The target is the bacterial bacillithiol system redox-active protein YtxJ: MGIFDRFKSNHESTKQEKGGQTKAVISMPWAVLIRPDQINDLLNQSHEQTVLVFKHSTRCIISSMVLRALESNADQLSGLGNWYYLDLIANRACSNQVAQQLGVIHQSPQLIILKDGAVVWEASHQSISPETILAVLTSE

The starting design is a 91-residue minibinder: SSPDEEELQEELQQMQHALEFLRARFEEVQAKGRPKKRRQLEIIQEDIAMAQRQLRRMEREYGGDNPRLQRLRRGMRELREAVRAALRRLQ

Predicted complex (target, then binder):
Amino acid sequence: MGIFDRFKSNHESTKQEKGGQTKAVISMPWAVLIRPDQINDLLNQSHEQTVLVFKHSTRCIISSMVLRALESNADQLSGLGNWYYLDLIANRACSNQVAQQLGVIHQSPQLIILKDGAVVWEASHQSISPETILAVLTSE
Amino acid sequence: SSPDEEELQEELQQMQHALEFLRARFEEVQAKGRPKKRRQLEIIQEDIAMAQRQLRRMEREYGGDNPRLQRLRRGMRELREAVRAALRRLQ
Repeated sequence: MGIFDRFKSNHESTKQEKGGQTKAVISMPWAVLIRPDQINDLLNQSHEQTVLVFKHSTRCIISSMVLRALESNADQLSGLGNWYYLDLIANRACSNQVAQQLGVIHQSPQLIILKDGAVVWEASHQSISPETILAVLTSE
Repeated sequence: SSPDEEELQEELQQMQHALEFLRARFEEVQAKGRPKKRRQLEIIQEDIAMAQRQLRRMEREYGGDNPRLQRLRRGMRELREAVRAALRRLQ
């Protein structure tokens, strides 16, 4: 079950009520990266806003744990830029071109941050954390 | 080596990364001034449980005497106990 199913669930859950007073649930604003031709669009976007590409494997337990950590911290992370989700099991061609075109070694999970048309940070596995992402993007 | 041995080594590596990730998360969520500590510890606890179920499946499938598997099981158990202790201190 992929992130698309979770997007549909999150859309519906934005109307979720908690107790007698409704609180807005902040979720990750995932756009999807599924085709290789989107990569140039992401690079172009990165001149105006930070682009974050999360490569996820639905077959990898560590990838699922990283995803849960990101989603549970959406209130701090969602506004950092344009977030993209790449399901690398379903979209192998796109995953391969991300590695080739962006010059990163393929890893799962992997987070790639783009600014001004370039990769400015990349991390995989245990190096992906909400705290590290905040430190990288808000270092002051 | 056989395809089964390659699969085992891949699964062991994934579990090693999972343990390292959960250890790092545990330290990070306990840092001074971090919000939502209880909720984040509960998520870590749930992920540890998921990892332990996978380790038990691997033990059934590949045998329980693999030294890397034994080290992973021990490490995950120790982390589980540390997380449980941290949650009790928040009561």

The site on the target combines hydrophobic helical residues (I61, I62, M65, V66, A69) with polar and charged neighbors (R68, S72, N73, D75, E131) and loop residues such as C60, H125 and Q126. The binder meets it with helix 1, helix 2 and the loop between them. All structures and binding outcomes here are computer predictions, not measurements.

Each round makes swaps in the baseline, the best binder so far, and is judged against it.

Q: Would Q40→N/Q54→T disrupt binding to the target?

A: Yes, predicted binding is badly disrupted. Both swaps shorten side chains on helix 2. Q40 hydrogen-bonds to target S72 and N73, and Q54 rests on target I61, whereas their replacements only graze the surface. Lost reach is a plausible cause, though the binder's E20 also loses target Q126. The starting design remains the baseline.

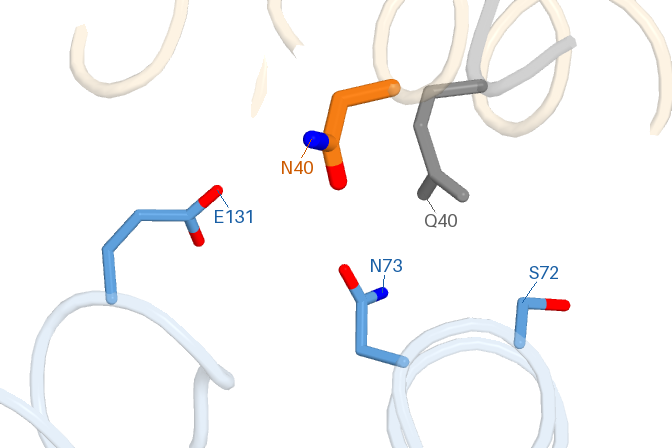
Q40→N near target S72, N73 and E131, with the old side chain gray, the new one orange and target residues blue. These views use one predicted model apiece and draw its polar contacts as dashes; only those that persist from model to model count as bonds in the text.

Q: Rate F21→K/K36→T: helps, hurts, or neutral?

A: Neutral, by prediction. On helix 1, F21 covers target I62, M65 and V66, all of which lysine gives up. In the loop, threonine drops K36's bonds to target S72 and D75. The binder shifts, and its E7 and E11 form salt bridges with target R59, which may compensate. Neither swap is kept.

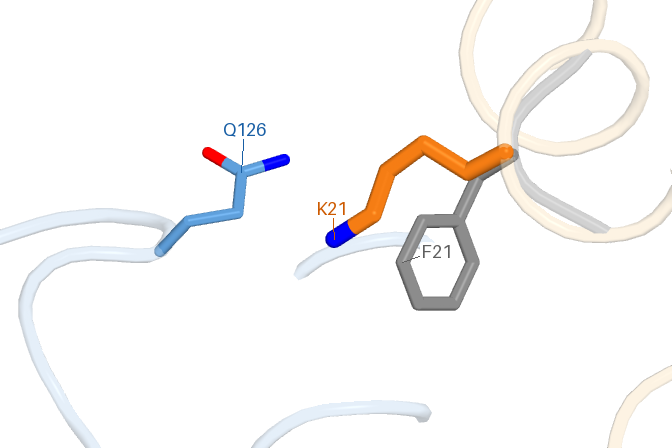
F21→K with target Q126, the old binder overlaid on the new pose.

Q: Does the H17→F/R25→Q/Q54→N variant still hold onto the target as well as before?

A: No, it is predicted to hold on far less well. On helix 1, H17 lies against target I62 and H125, and R25 pairs with target E131. Phenylalanine makes only glancing contact, and uncharged glutamine finds no lasting partner. N54 hardly reaches target I61, and the binder moves. All three swaps are dropped.

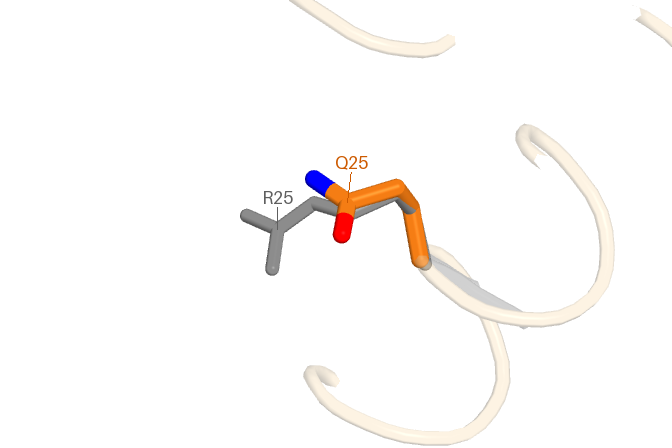
R25→Q, the old binder overlaid on the new pose, with no target residue near enough to draw.

Q: Would F21→V/A51→V/Q54→R make the binder better?

A: Probably not; the prediction looks worse. The smaller V21 keeps target M65 and Q126 but loses I62 and V66. On helix 2, V51 gains contact with target I61, while R54 leaves it and brushes the like-charged target R59. In the shifted pose, the added packing seems not to cover the losses, and the baseline stands.

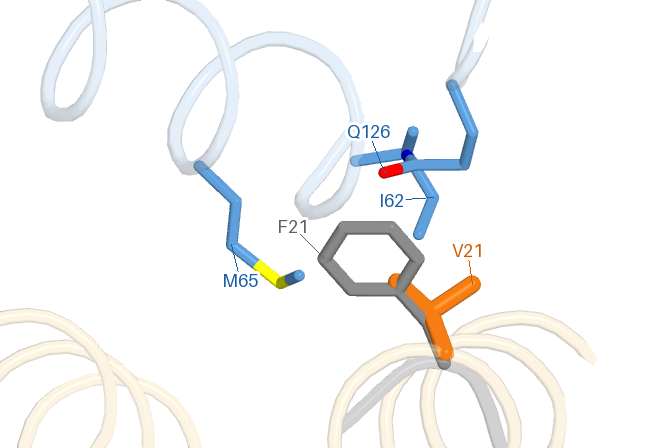
F21→V with target I62, M65 and Q126, the old binder overlaid on the new pose.

Q: How would you describe the impact of H17→T/Q40→N/D47→F on binding?

A: Negative, the prediction suggests. T17 and N40 both fall out of steady contact. On helix 2, F47 trades aspartate's salt bridge with target R68 for packing against target F4, F7, M65 and R68. The binder moves, and its E20 loses target Q126. These losses could mask any benefit from a hydrophobic residue at 47. Nothing is kept.

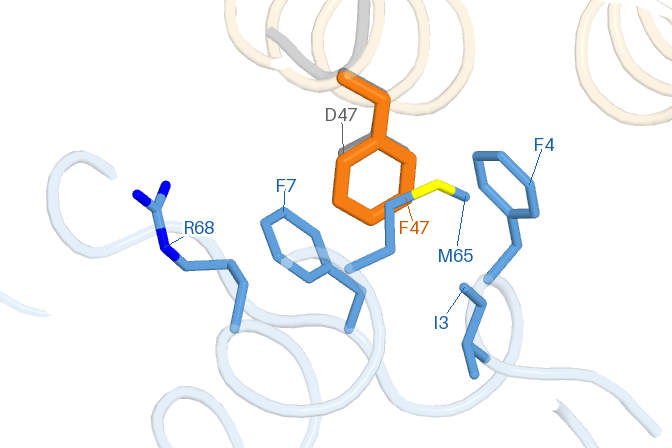
D47→F with target I3, F4, F7, M65 and R68, the old binder overlaid on the new pose.

Q: Would H17→Y/D47→L/R89→A disrupt binding to the target?

A: No, it enhances predicted binding. Y17 keeps histidine's contacts with target I62 and H125 and adds Q126. L47 gives up the salt bridge but lies against target M65 and R68, whose long carbon chain can also suit a nonpolar neighbor. Position 89, on helix 3, is off the interface before and after. The binder's M15, F21 and I43 also gain contacts, so fuller packing is a likely explanation, though no single swap can be credited. All three enter the baseline.

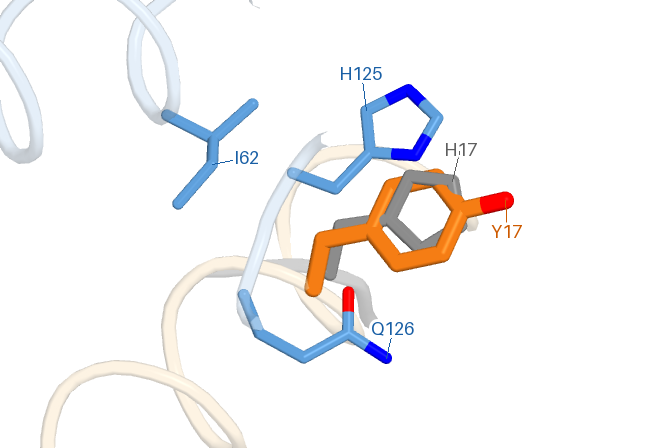
H17→Y with target I62, H125 and Q126.

Q: Rate E20→M/E46→D: helps, hurts, or neutral?

A: Hurts, according to the prediction. On helix 1, M20 still touches target Q126 but cannot reproduce glutamate's hydrogen bond. On helix 2, the shorter D46 loses the salt bridge to target R68. The binder's R25 also loses its bridge to target E131. The missing polar links probably matter, and both glutamates stay.

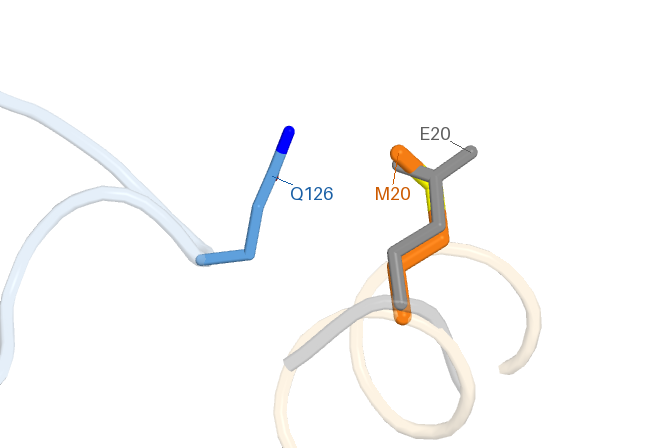
E20→M with target Q126.

Q: Does the K36→R/E46→D/L47→F variant still hold onto the target as well as before?

A: No, its modelled hold is much weaker. R36 loses lysine's salt bridge to target D75, although D46 keeps the one to target R68. F47 touches target M65 but no longer R68. The binder shifts, separating its Y17 from target H125 and its E20 from target Q126. The bulkier ring may fit less well than leucine, but it is not tested alone. The baseline is unchanged.

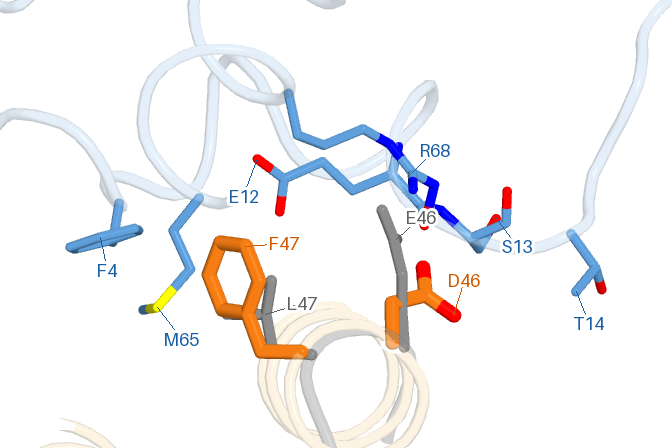
L47→F/E46→D with target residues including F4, M65 and R68, the old binder overlaid on the new pose.

Q: Would E20→P/L47→N/Q54→L make the binder better?

A: Probably not; it looks far worse in the prediction. N47 keeps target M65 and hydrogen-bonds to R68, and L54 still rests on target I61. P20, however, loses target Q126, and nearby Y17 lets go of target H125 and Q126. Proline lacks the backbone NH that a helix relies on, making it the natural suspect. None is carried forward.

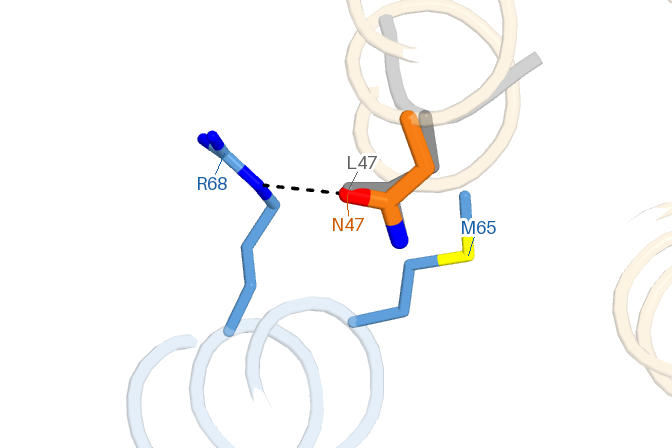
L47→N with target M65 and R68.

Q: How would you describe the impact of R25→P/E46→D on binding?

A: Strongly negative, as computed. P25 abandons arginine's packing on target P130 and its salt bridge to E131, while D46 still pairs with target R68. The binder shifts, and its Q14 and Y17 lose contacts further along helix 1. Removing a charge pair while putting proline into that helix could explain this. Both swaps are discarded.

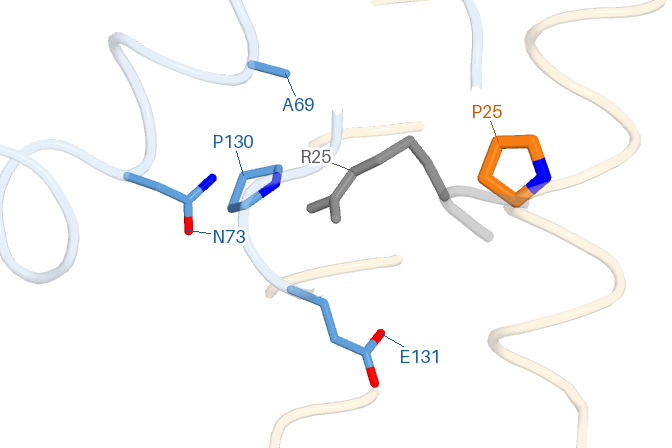
R25→P near target A69, N73, P130 and E131.

Q: Would Y17→W/F21→Y disrupt binding to the target?

A: Yes, predicted binding is severely disrupted. W17 keeps tyrosine's partners and adds a hydrogen bond to target Q126. Y21 gains target S129 but loses M65, and the binder's Q40 loses its bond to the backbone of target S72. These modest changes do not explain so large a drop, although a hydroxyl at 21 may sit poorly on a hydrophobic patch. Y17 and F21 stay.

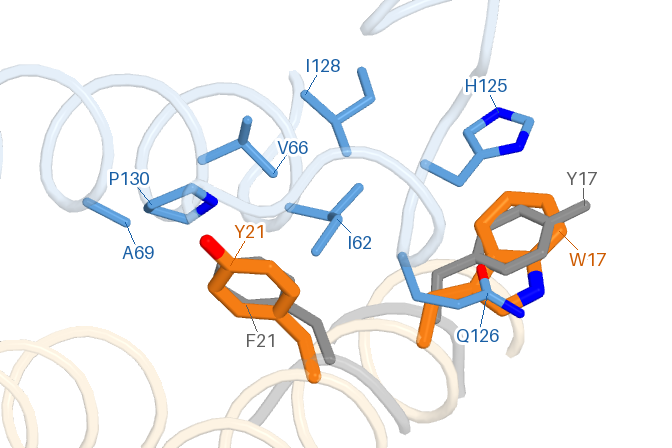
Y17→W/F21→Y with target residues including I62, V66, A69, H125 and Q126.

Q: Rate F21→Y/L47→R: helps, hurts, or neutral?

A: Hurts a great deal, by prediction. The binder shifts, and Y21 retains only target Q126, leaving the hydrophobic patch. R47 keeps target M65 but loses R68, which may repel it. Both rounds with Y21 fare badly, yet each includes another swap, so tyrosine's share is uncertain. The baseline holds.

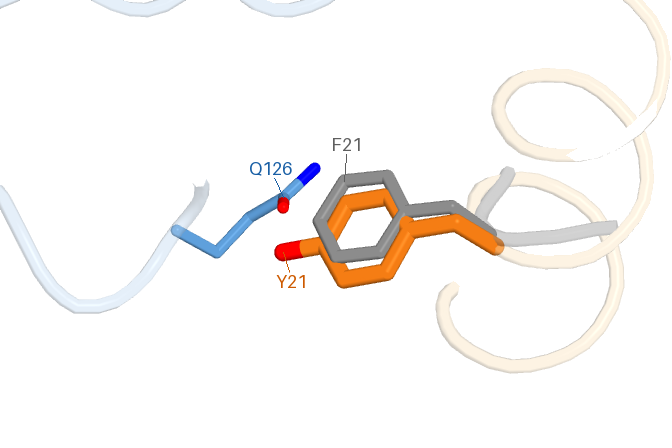
F21→Y with target Q126, the old binder overlaid on the new pose.

Q: Does the Y17→Q/R39→S/I43→E variant still hold onto the target as well as before?

A: No, it is expected to hold on much less well. On helix 2, S39 removes a positive charge near target R68, and E43 replaces isoleucine's packing on target R68 and S72 with a salt bridge to R68. But Q17 only skims target I62 and Q126, and the binder moves. Better charge matching apparently cannot make up for the lost packing. The swaps are not kept.

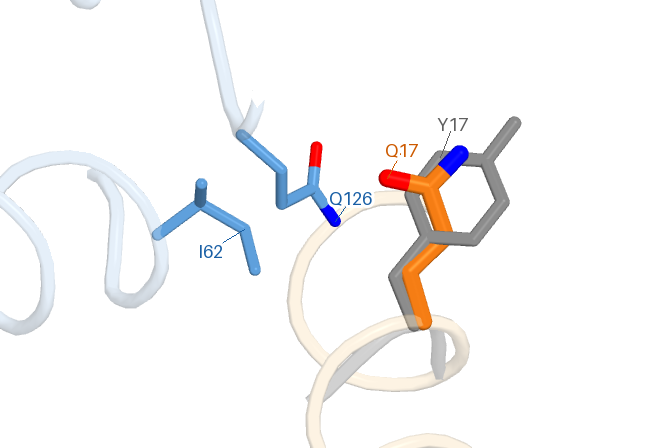
Y17→Q with target I62 and Q126, the old binder overlaid on the new pose.

Q: Would M15→V/Y17→F/I43→Y make the binder better?

A: Probably not; predicted binding is far worse. On helix 1, the shorter V15 almost loses methionine's contact with target I61, and F17 keeps target I62 but not H125 or Q126. The larger Y43 keeps target R68 but not S72. The binder adopts a different pose, so these losses cannot be pinned on individual side chains. The baseline is retained.

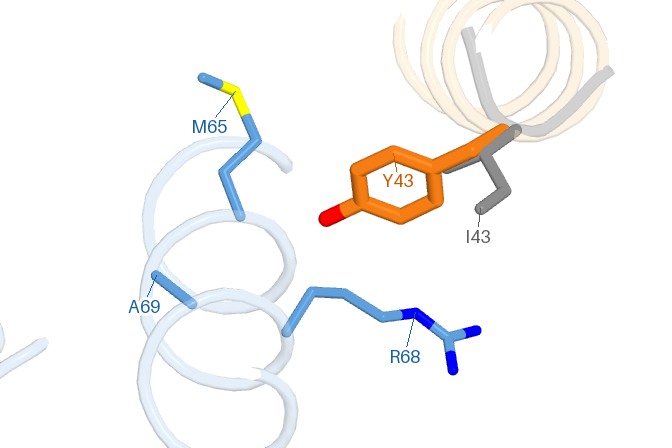
I43→Y with target M65, R68 and A69, the old binder overlaid on the new pose.

Q: How would you describe the impact of A24→N/E28→A on binding?

A: Positive, the prediction suggests. Both positions are on helix 1. E28 holds a negative charge close to target E131, and alanine keeps the contact without that charge. N24 lightly touches target Q126, where alanine had no lasting contact. Relief of repulsion is the likeliest reason, though the swaps are only tested together. Both join the baseline.

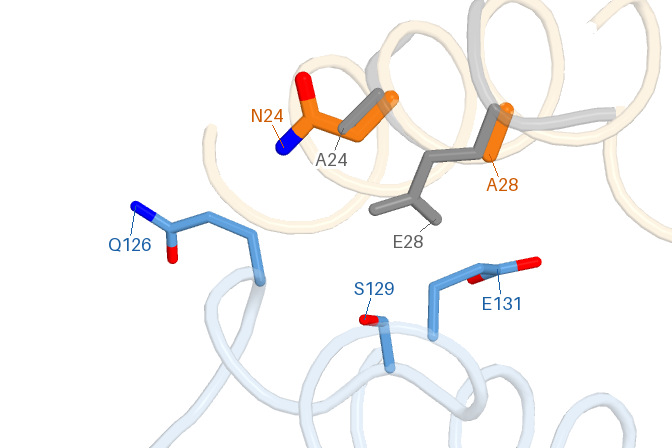
A24→N/E28→A with target Q126, S129 and E131.

Q: Would L8→F/Q14→D/K36→R disrupt binding to the target?

A: No, predicted binding looks undisturbed. Position 8 on helix 1 stays off the interface. D14 exchanges glutamine's contact with target C60 and hydrogen bond to the I61 backbone for packing on target I62. R36 keeps the bridge to target D75 and adds a bond to the S72 backbone. Gains and losses may cancel, and the baseline stays.

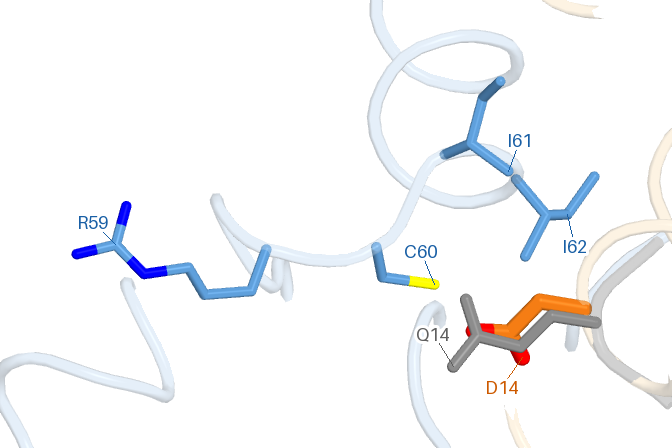
Q14→D with target R59, C60, I61 and I62.

Q: Rate K36→R/R84→E: helps, hurts, or neutral?

A: Neutral, as modelled. Arginine makes the same salt bridge to target D75 as lysine, and the charge reversal at 84 lies on helix 3, clear of the target. An essentially unchanged interface fits the result. Neither swap is adopted.

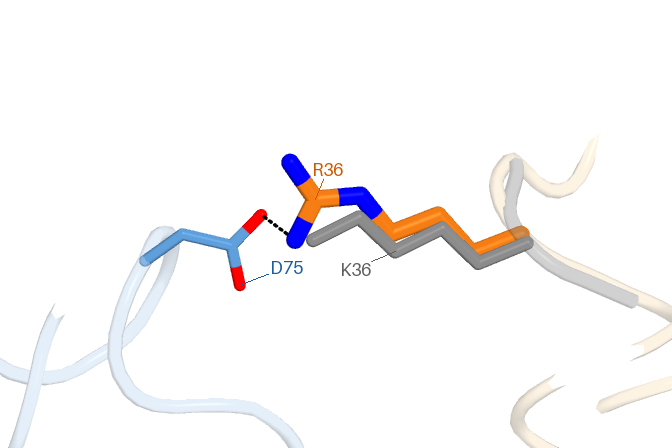
K36→R with target D75.

Q: Does the I43→L/Q54→E variant still hold onto the target as well as before?

A: No, it is predicted to hold on less well. L43 leaves target R68 and S72 for A69. E54 loses target I61, perhaps because a charge suits that nonpolar neighbor poorly. The binder shifts, gaining a few contacts but separating its Y17 from target H125 and Q126. Both swaps are dropped.

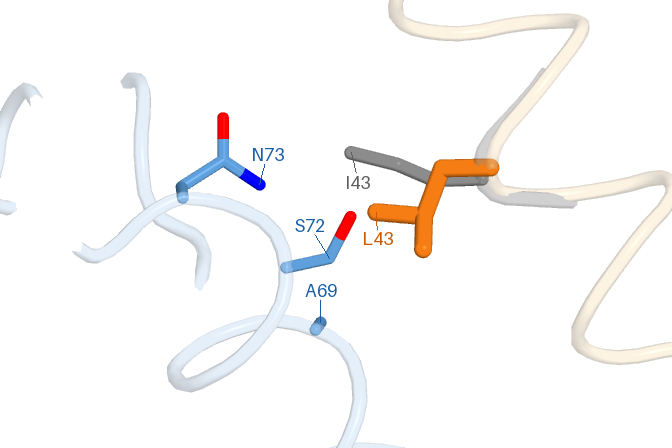
I43→L with target A69, S72 and N73, the old binder overlaid on the new pose.

The best design overall carries H17→Y/A24→N/E28→A/D47→L/R89→A. It is predicted to bind far better than the starting design, with a confidently modelled interface.

Its sequence is: SSPDEEELQEELQQMQYALEFLRNRFEAVQAKGRPKKRRQLEIIQELIAMAQRQLRRMEREYGGDNPRLQRLRRGMRELREAVRAALRALQ

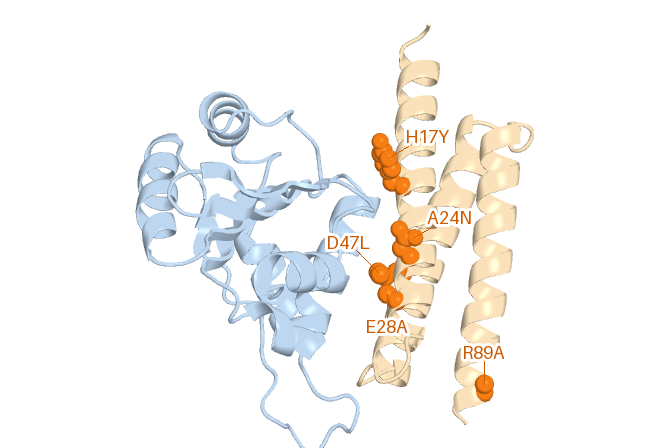
The final complex, with the target pale blue, the binder pale orange and the side chains that differ from the start as orange spheres.

Q: What does this target want from a binder?

A: The predictions favor a well-fitted hydrophobic center with polar links around it, though grouped swaps leave each position's share an inference. On helix 1, they favor tyrosine at 17 against target I62, H125 and Q126, and phenylalanine at 21 over target I62, M65, V66 and A69, although a shifted variant with K21 breaks even. The binder's M15, A18, L22, I43, L47 and M50 complete the nonpolar cover around target I61, M65 and R68, with Q54 also resting on I61.

At the rim, they favor long polar side chains: E20 for target Q126, R25 and R34 for target E131, Q40 for target S72 and N73, and E46 for target R68. Position 28 seems best small and uncharged, as tested alongside N24. Positions 14 and 36 look more tolerant, and helix 3 makes no steady contact.

The predictions argue against proline in helix 1, shorter side chains at 40, 46 and 54, an acid beside target E131, and a base at 47 beside target R68. Similar residues are not safe substitutes either, since every variant that replaces Y17 or puts tyrosine at 21 fares much worse. Above all, they favor keeping helix 1 seated against target H125 and Q126, where most of the weaker variants lose contact.